# Tuning a nanobody against a DUF5675 protein

The target is a DUF5675 domain-containing protein from Bacteroidota.

Target sequence: MKLELIRTYFPNGTNGTIFLNGKILCYSIELPWHNNLSRISCIPEGTYELRKRYSPKYKWHLLLNNVPNRQLILIHVANDAKKELKGCIAPVSLLTAEGKGLESRIALKKINAIVFPELDQNKSRTPPSTSGTITSFLTIKS

Starting nanobody, numbered sequentially along the chain: QVQLVESGGGLVQAGGSLRLSCAASGSIFDIVSMGWYRQAPGKQRELVAAIFPFGLINYADSVKGRFTLSRDNAKNTVYLQMNSLKPEDTAVYYCNVRQREHYWGQGTQVTVSS

Predicted starting complex, target first:
Amino acid sequence: MKLELIRTYFPNGTNGTIFLNGKILCYSIELPWHNNLSRISCIPEGTYELRKRYSPKYKWHLLLNNVPNRQLILIHVANDAKKELKGCIAPVSLLTAEGKGLESRIALKKINAIVFPELDQNKSRTPPSTSGTITSFLTIKS
Amino acid sequence: QVQLVESGGGLVQAGGSLRLSCAASGSIFDIVSMGWYRQAPGKQRELVAAIFPFGLINYADSVKGRFTLSRDNAKNTVYLQMNSLKPEDTAVYYCNVRQREHYWGQGTQVTVSS
């Protein structure tokens, strides 16, 4: 499956609209673009594979694979990008200002409810077939 | 497909006012933004004003305080009220609707005489 994030860049944040199958699923917030500098910038535009990951802080969550010159770029909750993000992407149910939104937990649940089952299907296959592997992607563009 | 119908351009004296309108029709759902761009001869097309979900509006610095963007959601129409017009505002003004793609109107000429 493919999710698309269409960005709008602002000086104090990057706002996005996340589409699934041509329809709006939710919105997003990220840091402003600052040349992919670690902990300061949102990540480059491109297409990234989504992987399921666990951590004590975020429990089960989504990781973007192979982000150029960045590590541990996640999809996790936040309502204020400048205060809460270091390069990750936070879904939100509505946008309120540059890099700010509301009800991030609700929006994250919507994304995870769609993507986790796709990724969990790959776990039930042994060994996975390249022709039968279900891969989920996030395409970021403006 | 999205169809955009622009109106309201024309010739006006410096200091005058014009109101542009743009009605959108067709497949007009899941809109990311609506607004206006402009292009003067020999220059690149530039953002003038765009309205985003939940009432966020972005204005170009050169028009801030003089232009007001508004939207009638029932009619899928955006309006650009242009006050205190200057000769440097002379350009072709293009309505824009952003879904996954950009959709453009044909453009309407605004000419501000000194």
């Amino acid at each position: 499956m493919k999710l698309e994030l269409i960005r709008t860049y602002f000086p104090n944040g990057t706002n996005g609209t996340i589409f699934l199958n041509g329809k709006i699923l939710c919105y997003s917030i990220e840091l402003p673009w600052h040349n992919n500098l670690s902990r300061i910038s949102c990540i480059p535009e491109g297409t990234y594979e989504l992987r399921k990951r666990y951590s004590p802080k975020y429990k089960w969550h989504l990781l973007l694979n192979n982000v150029p010159n960045r590590q541990l770029i996640l999809i996790h909750v936040a309502n204020d990008a400048k205060k809460e993000l270091k390069g990750c992407i936070a879904p939100v149910s509505l946008l309120t200002a540059e890099g700010k939104g509301l009800e991030s937990r609700i929006a994250l649940k919507k994304i995870n409810a769609i993507v986790f089952p796709e990724l969990d299907q790959n776990k039930s296959r042994t060994p996975p077939s390249t022709s039968g592997t279900i891969t989920s992607f996030l395409t970021i563009k403006s | 497909q999205v169809q955009l119908v622009e109106s309201g351009g024309g010739l006006v004296q410096a200091g005058g006012s014009l109101r542009l309108s743009c009605a959108a029709s067709g497949s007009i759902f899941d809109i990311v933004s609506m607004g206006w761009y402009r292009q003067a001869p020999g220059k690149q097309r530039e953002l003038v004003a765009a309205i985003f979900p939940f009432g966020l509006i972005n204005y170009a610095d050169s028009v801030k305080g003089r232009f007001t963007l508004s939207r009638d959601n029932a009619k899928n129409t955006v309006y650009l009220q242009m006050n205190s017009l200057k000769p440097e505002d002379t350009a072709v003004y293009y309505c824009n609707v952003r879904q996954r793609e950009h959709y453009w109107g044909q453009g309407t000429q605004v000419t501000v005489s000194s």

Every structure and outcome here is a computed prediction, and nothing has been measured.

## The CDR1 and CDR2 surface

Together, V32→T and F52→W in the binder are predicted to weaken binding. V32 in CDR1 rests against the target's T17 and F19, while F52 in CDR2 covers its T8 and F10. Threonine adds polarity and tryptophan adds bulk, and either could disturb this packing. The variant has no reliable pose to show which.

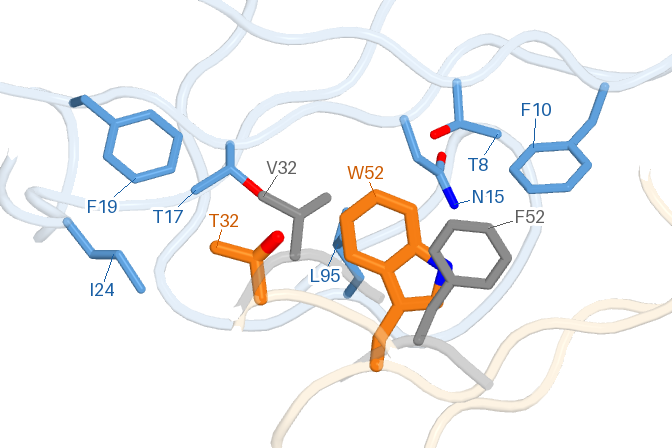
V32→T and F52→W near target T8, F10, T17 and F19, with old side chains gray, new ones orange and target residues blue. Dashes in these pictures mark polar contacts in a single prediction; the text counts only contacts that most of the models share.

For the D30→G and N58→F variant, predicted affinity falls sharply relative to the parent sequence, meaning the best design so far. Binder D30 lies against target K23 and I24, and binder N58 against target F10. Glycine removes one side chain, while phenylalanine may be too large a replacement for the other.

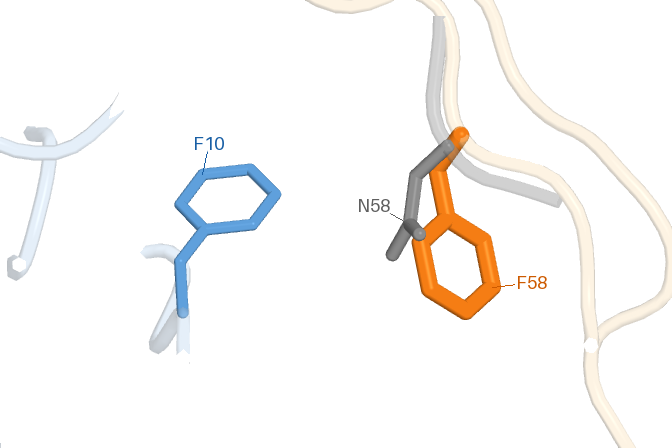
N58→F beside target F10, overlaid on the parent's pose.

With F54→D and L56→F, the result is a large loss in predicted binding. The binder's F54 ring meets target Y27, L94 and L95, and its L56 touches target A97. A short, charged aspartate seems poorly suited to that hydrophobic patch, though the added bulk at 56 could also matter.

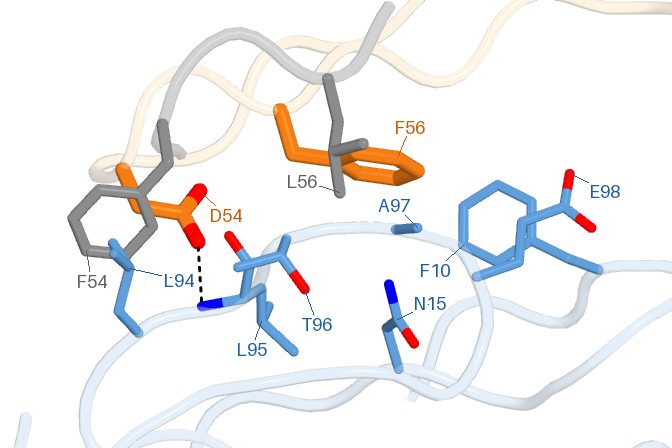
F54→D and L56→F near target F10, L94, L95 and A97.

## CDR3 and the target's leucine patch

R100→N yields a binder that is expected to grip the target more firmly. In CDR3, R100 forms a salt bridge with target E4 and leans on F19 and G22, whereas asparagine keeps only the F19 contact. Those losses don't explain a gain, although a compact side chain may be easier to accommodate. N100 joins the parent sequence.

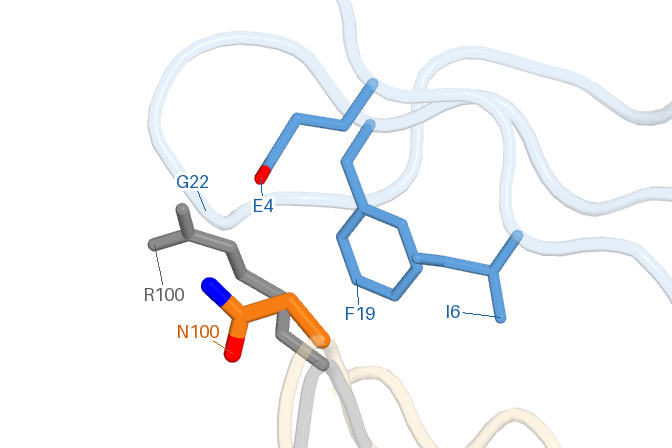
R100→N among target E4, I6, F19 and G22.

Swapped into this new parent, F54→R severely impairs modelled binding. A flexible, charged side chain replaces the ring lying on target Y27, L94 and L95, and the binder no longer settles into a clear position. This suggests that the present parent relies on that hydrophobic packing.

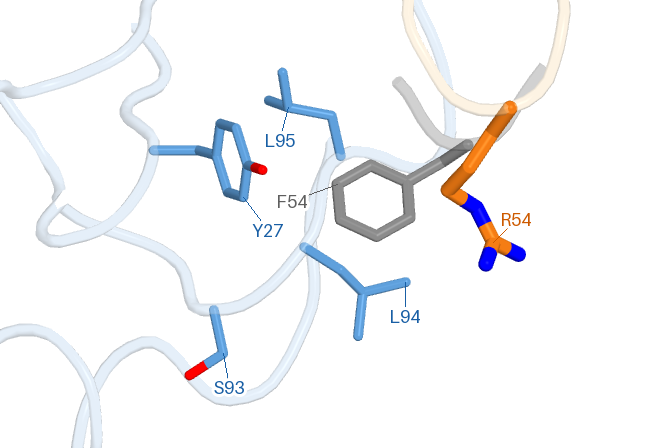
F54→R beside target Y27, S93, L94 and L95.

## Where CDR1 and CDR3 meet the strands

If S33→D and Q99→K are introduced, predicted binding improves. Neither serine nor aspartate at binder position 33 makes a steady target contact. Binder Q99 only grazes target F19, and K99 only grazes I6 and F19.

The larger changes are elsewhere. Binder R98 gains hydrogen bonds to target T8 and the backbone of R7, and the backbone of binder N100 gains one to target K141. Meanwhile, binder P53 loses contact with target Y27. The swaps may act indirectly by repositioning CDR3, and both are carried forward.

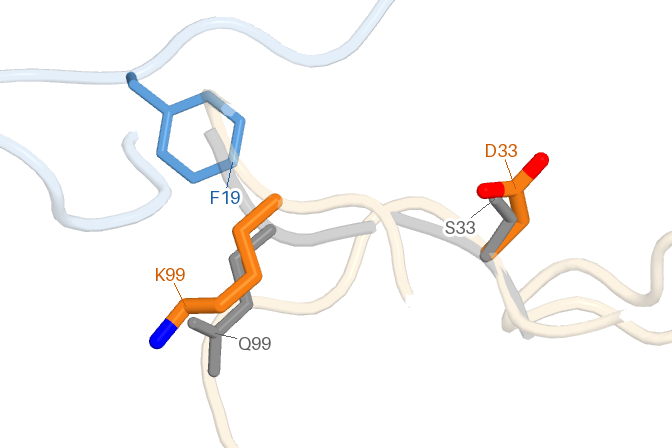
S33→D and Q99→K, shown with target F19.

D30→Q and N100→Y in the binder greatly weaken predicted binding. In this parent, D30 adds a hydrogen bond with the backbone of target I24 to its packing. N100 hydrogen-bonds to target E4 and K141 and sits against I6 and F19. Glutamine may overreach its partner, or tyrosine may crowd the space that asparagine fits.

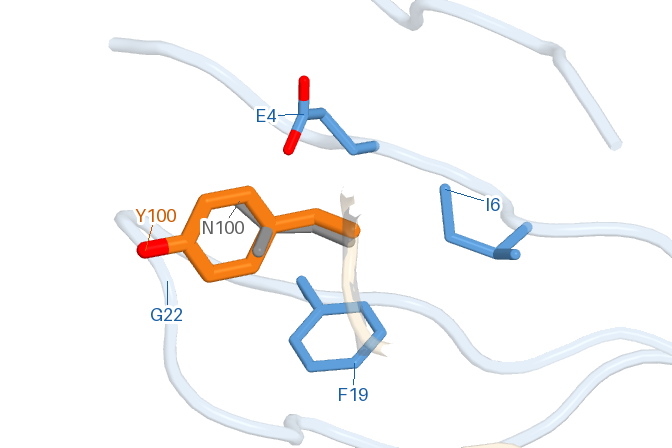
N100→Y among target E4, I6, F19 and G22.

For the D30→T and K99→L variant, computed affinity drops steeply. Binder K99 hardly reaches the target, so a branched, neutral threonine upsetting the contacts with target K23 and I24 is a tempting explanation. However, leucine could also alter the shape of CDR3.

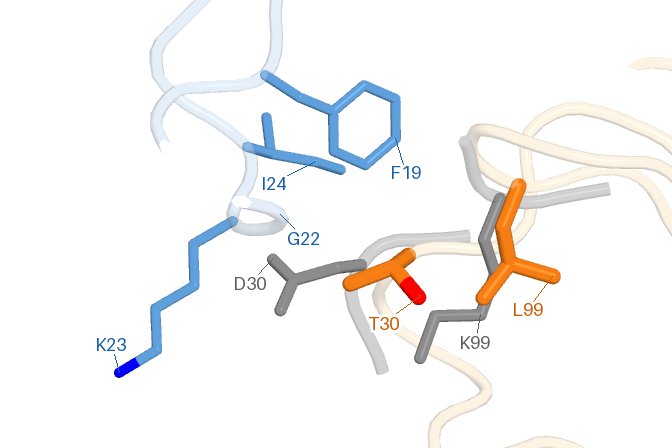
D30→T and K99→L near target F19, G22, K23 and I24.

## Around the target's T8 and F10

Pairing F52→N with H102→L brings a large predicted loss relative to the parent sequence. A small, polar asparagine probably cannot cover target T8 and F10 as the phenyl ring does. Binder H102 in CDR3 only brushes target S142, but its replacement may still contribute.

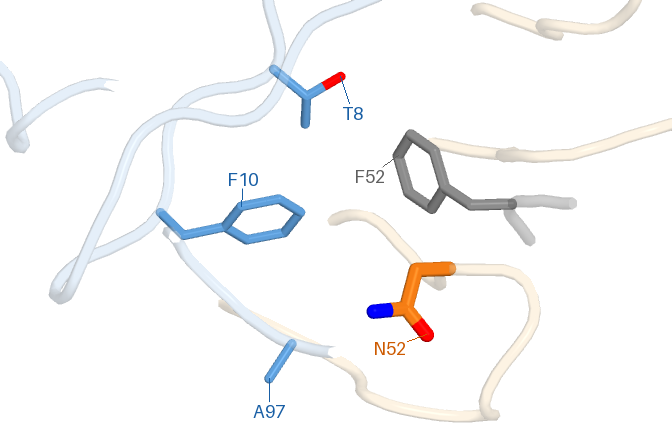
F52→N near target T8, F10 and A97.

L56→G with R98→P yields a binder expected to hold the target far less firmly. Binder L56 now rests on target F10, a contact glycine has no side chain to supply. Proline cannot reproduce the reach of R98 across target I6 to hydrogen-bond with R7 and T8. Both swaps could also reshape their loops.

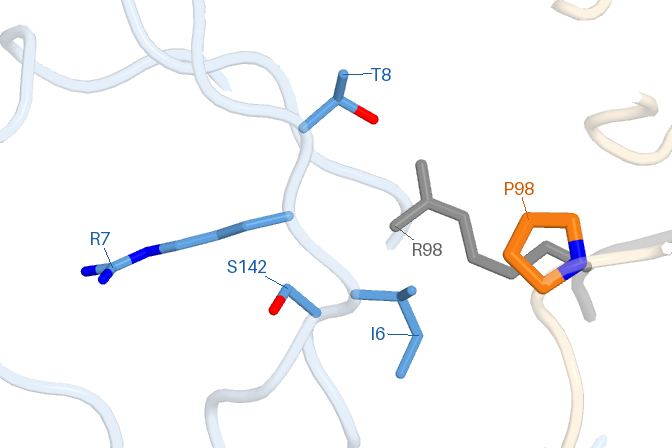
R98→P overlaid on the parent's pose, with target I6, R7, T8 and S142.

Placed in the parent sequence, F52→L and F54→W strongly impair predicted binding. Both positions stay hydrophobic, but leucine offers target T8 and F10 no flat ring, and tryptophan presents a larger one to target Y27, L94 and L95. Shape appears to matter at one or both sites.

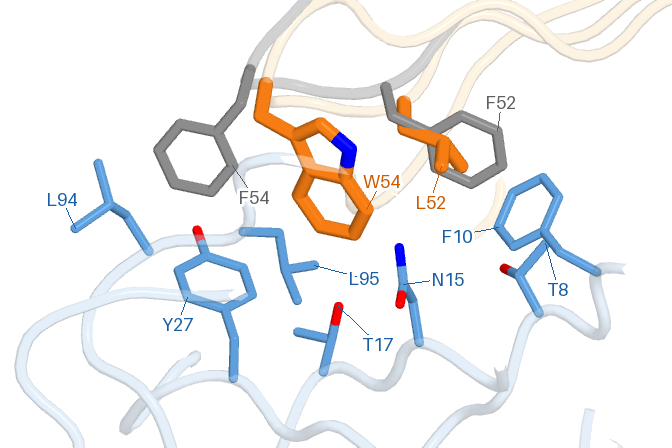
F52→L and F54→W overlaid on the parent's pose, near target T8, F10, Y27, L94 and L95.

If F52→S and H102→L are introduced, the predicted verdict is again a severe impairment. Serine would leave much of target T8 and F10 uncovered. Because the same leucine swap near target S142 also accompanies F52→N, neither variant isolates position 52.

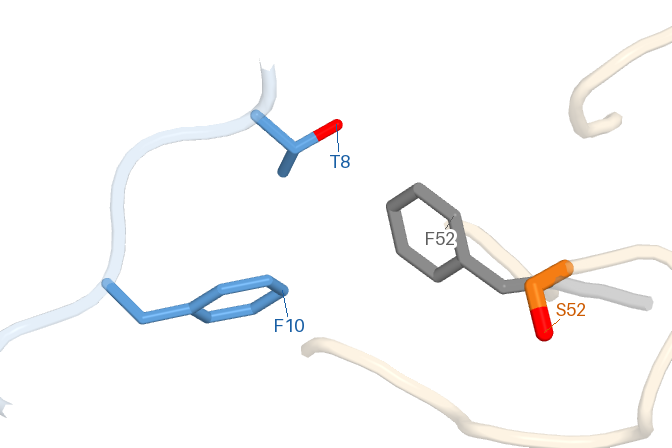
F52→S overlaid on the parent's pose, beside target T8 and F10.

F52→W and R98→N together weaken modelled binding drastically. Tryptophan may overfill the site on target T8 and F10, while asparagine is probably too short to keep arginine's hydrogen bonds to target R7 and T8. No dependable pose emerges to distinguish these possibilities.

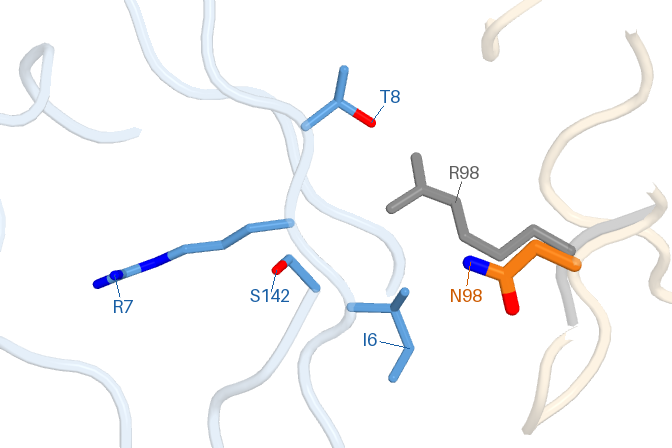
R98→N overlaid on the parent's pose, near target I6, R7 and T8.

## The target's I24, L94 and C-terminal end

For the D30→L and H102→L variant, expected affinity falls far below the parent's. Leucine branches like aspartate, but its side chain can neither hydrogen-bond to the backbone of target I24 nor complement the charge of K23. The second swap also removes a polar group near target S142.

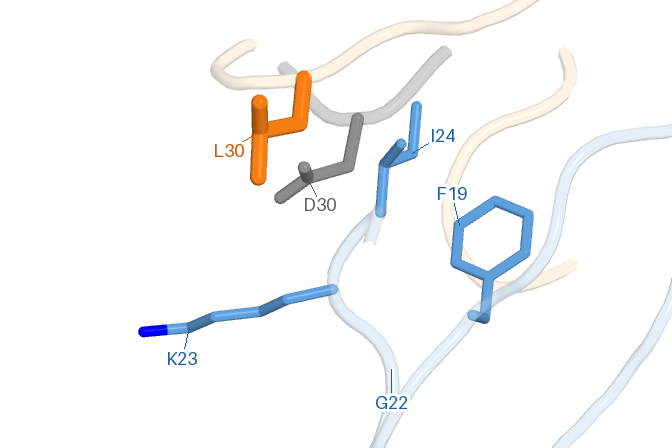
D30→L overlaid on the parent's pose, near target G22, K23 and I24.

With F54→R and H102→R, the result is a gain in predicted binding, and both swaps enter the parent sequence. R54 keeps contact with target L94 but gives up Y27 and L95. R102 turns histidine's glancing contact into a hydrogen bond with the backbone of target S142.

F54→R alone is very damaging in the earlier parent, so context matters. The new hydrogen bond may compensate for lost packing, but D33 and K99 have also arrived since then and may make the ring dispensable.

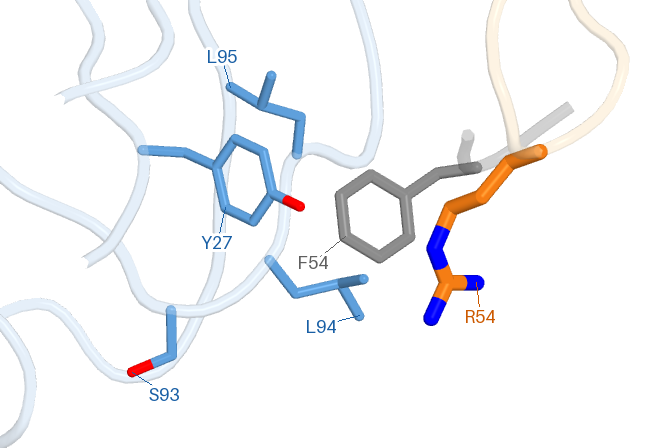
F54→R with target Y27, S93, L94 and L95.

Swapped in alone, D30→L badly impairs computed binding, and no convincing pose remains. This time the effect belongs to position 30. Leucine could in principle still touch target K23 and I24, which suggests that aspartate's charge or its hydrogen bond to the I24 backbone is what counts.

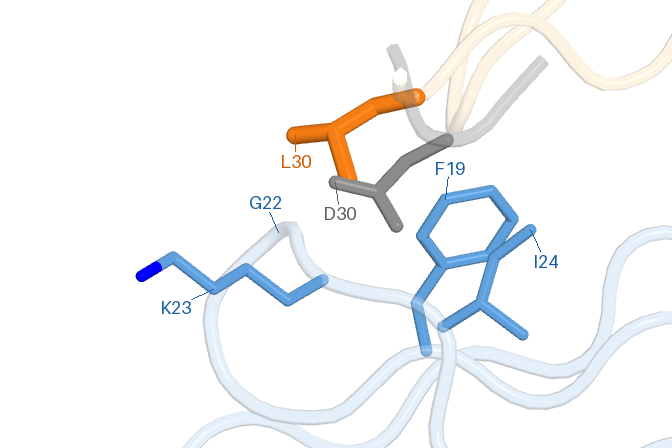
D30→L laid onto the parent's pose, with target F19, G22, K23 and I24.

## The strand from I6 to F10

F52→I with R98→F yields a binder predicted to grip far less firmly. Isoleucine replaces the ring on target T8 and F10 with a branched chain. Phenylalanine might still lie against target I6, but its side chain cannot make arginine's hydrogen bonds to R7 and T8. Either change could account for the loss.

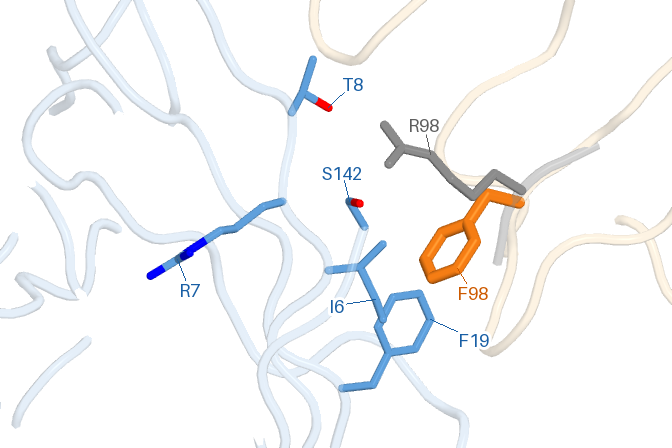
R98→F overlaid on the parent's pose, near target I6, R7, T8 and F19.

## The whole interface

The best design carries S33→D, F54→R, Q99→K, R100→N and H102→R. Its predicted binding is far better than the starting nanobody's, and its interface is modelled with confidence.

Final sequence: QVQLVESGGGLVQAGGSLRLSCAASGSIFDIVDMGWYRQAPGKQRELVAAIFPRGLINYADSVKGRFTLSRDNAKNTVYLQMNSLKPEDTAVYYCNVRKNERYWGQGTQVTVSS

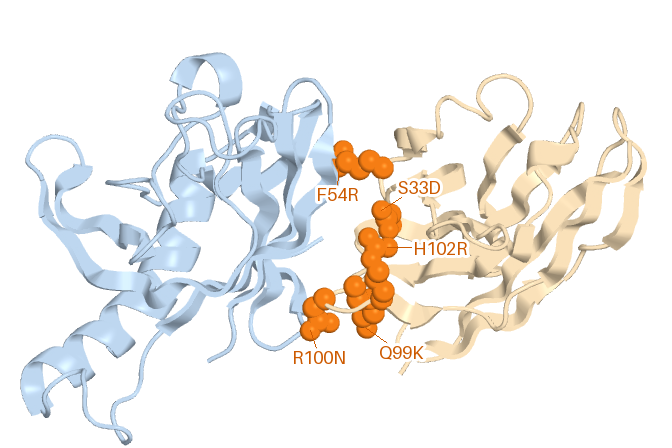
The final complex, with the target pale blue, the binder pale orange and side chains that differ from the start as orange spheres.

The predictions favor close packing on the target's strands, supported by well-placed hydrogen bonds. For packing, the binder uses a small hydrophobic V32 against target I6, T17 and F19, an aromatic F52 over target T8 and F10, and N58 beside that same F10.

For hydrogen bonds, they favor an aspartate at 30 for the backbone of target I24, a long arginine at 98 for target R7 and T8, and a compact asparagine at 100 for target E4 and K141. Binder R102 reaches target S142 and is favored jointly with R54, which lies on target L94. Binder D33 and K99 likewise help as a pair, despite little direct contact.

The clearest swaps to avoid are leucine at 30 and arginine at 54 without the later changes that accompany it. Every variant replacing F52 or R98 also loses predicted affinity. Each of those includes a second swap, but together they argue for keeping the phenyl ring at 52 and the long hydrogen-bond donor at 98.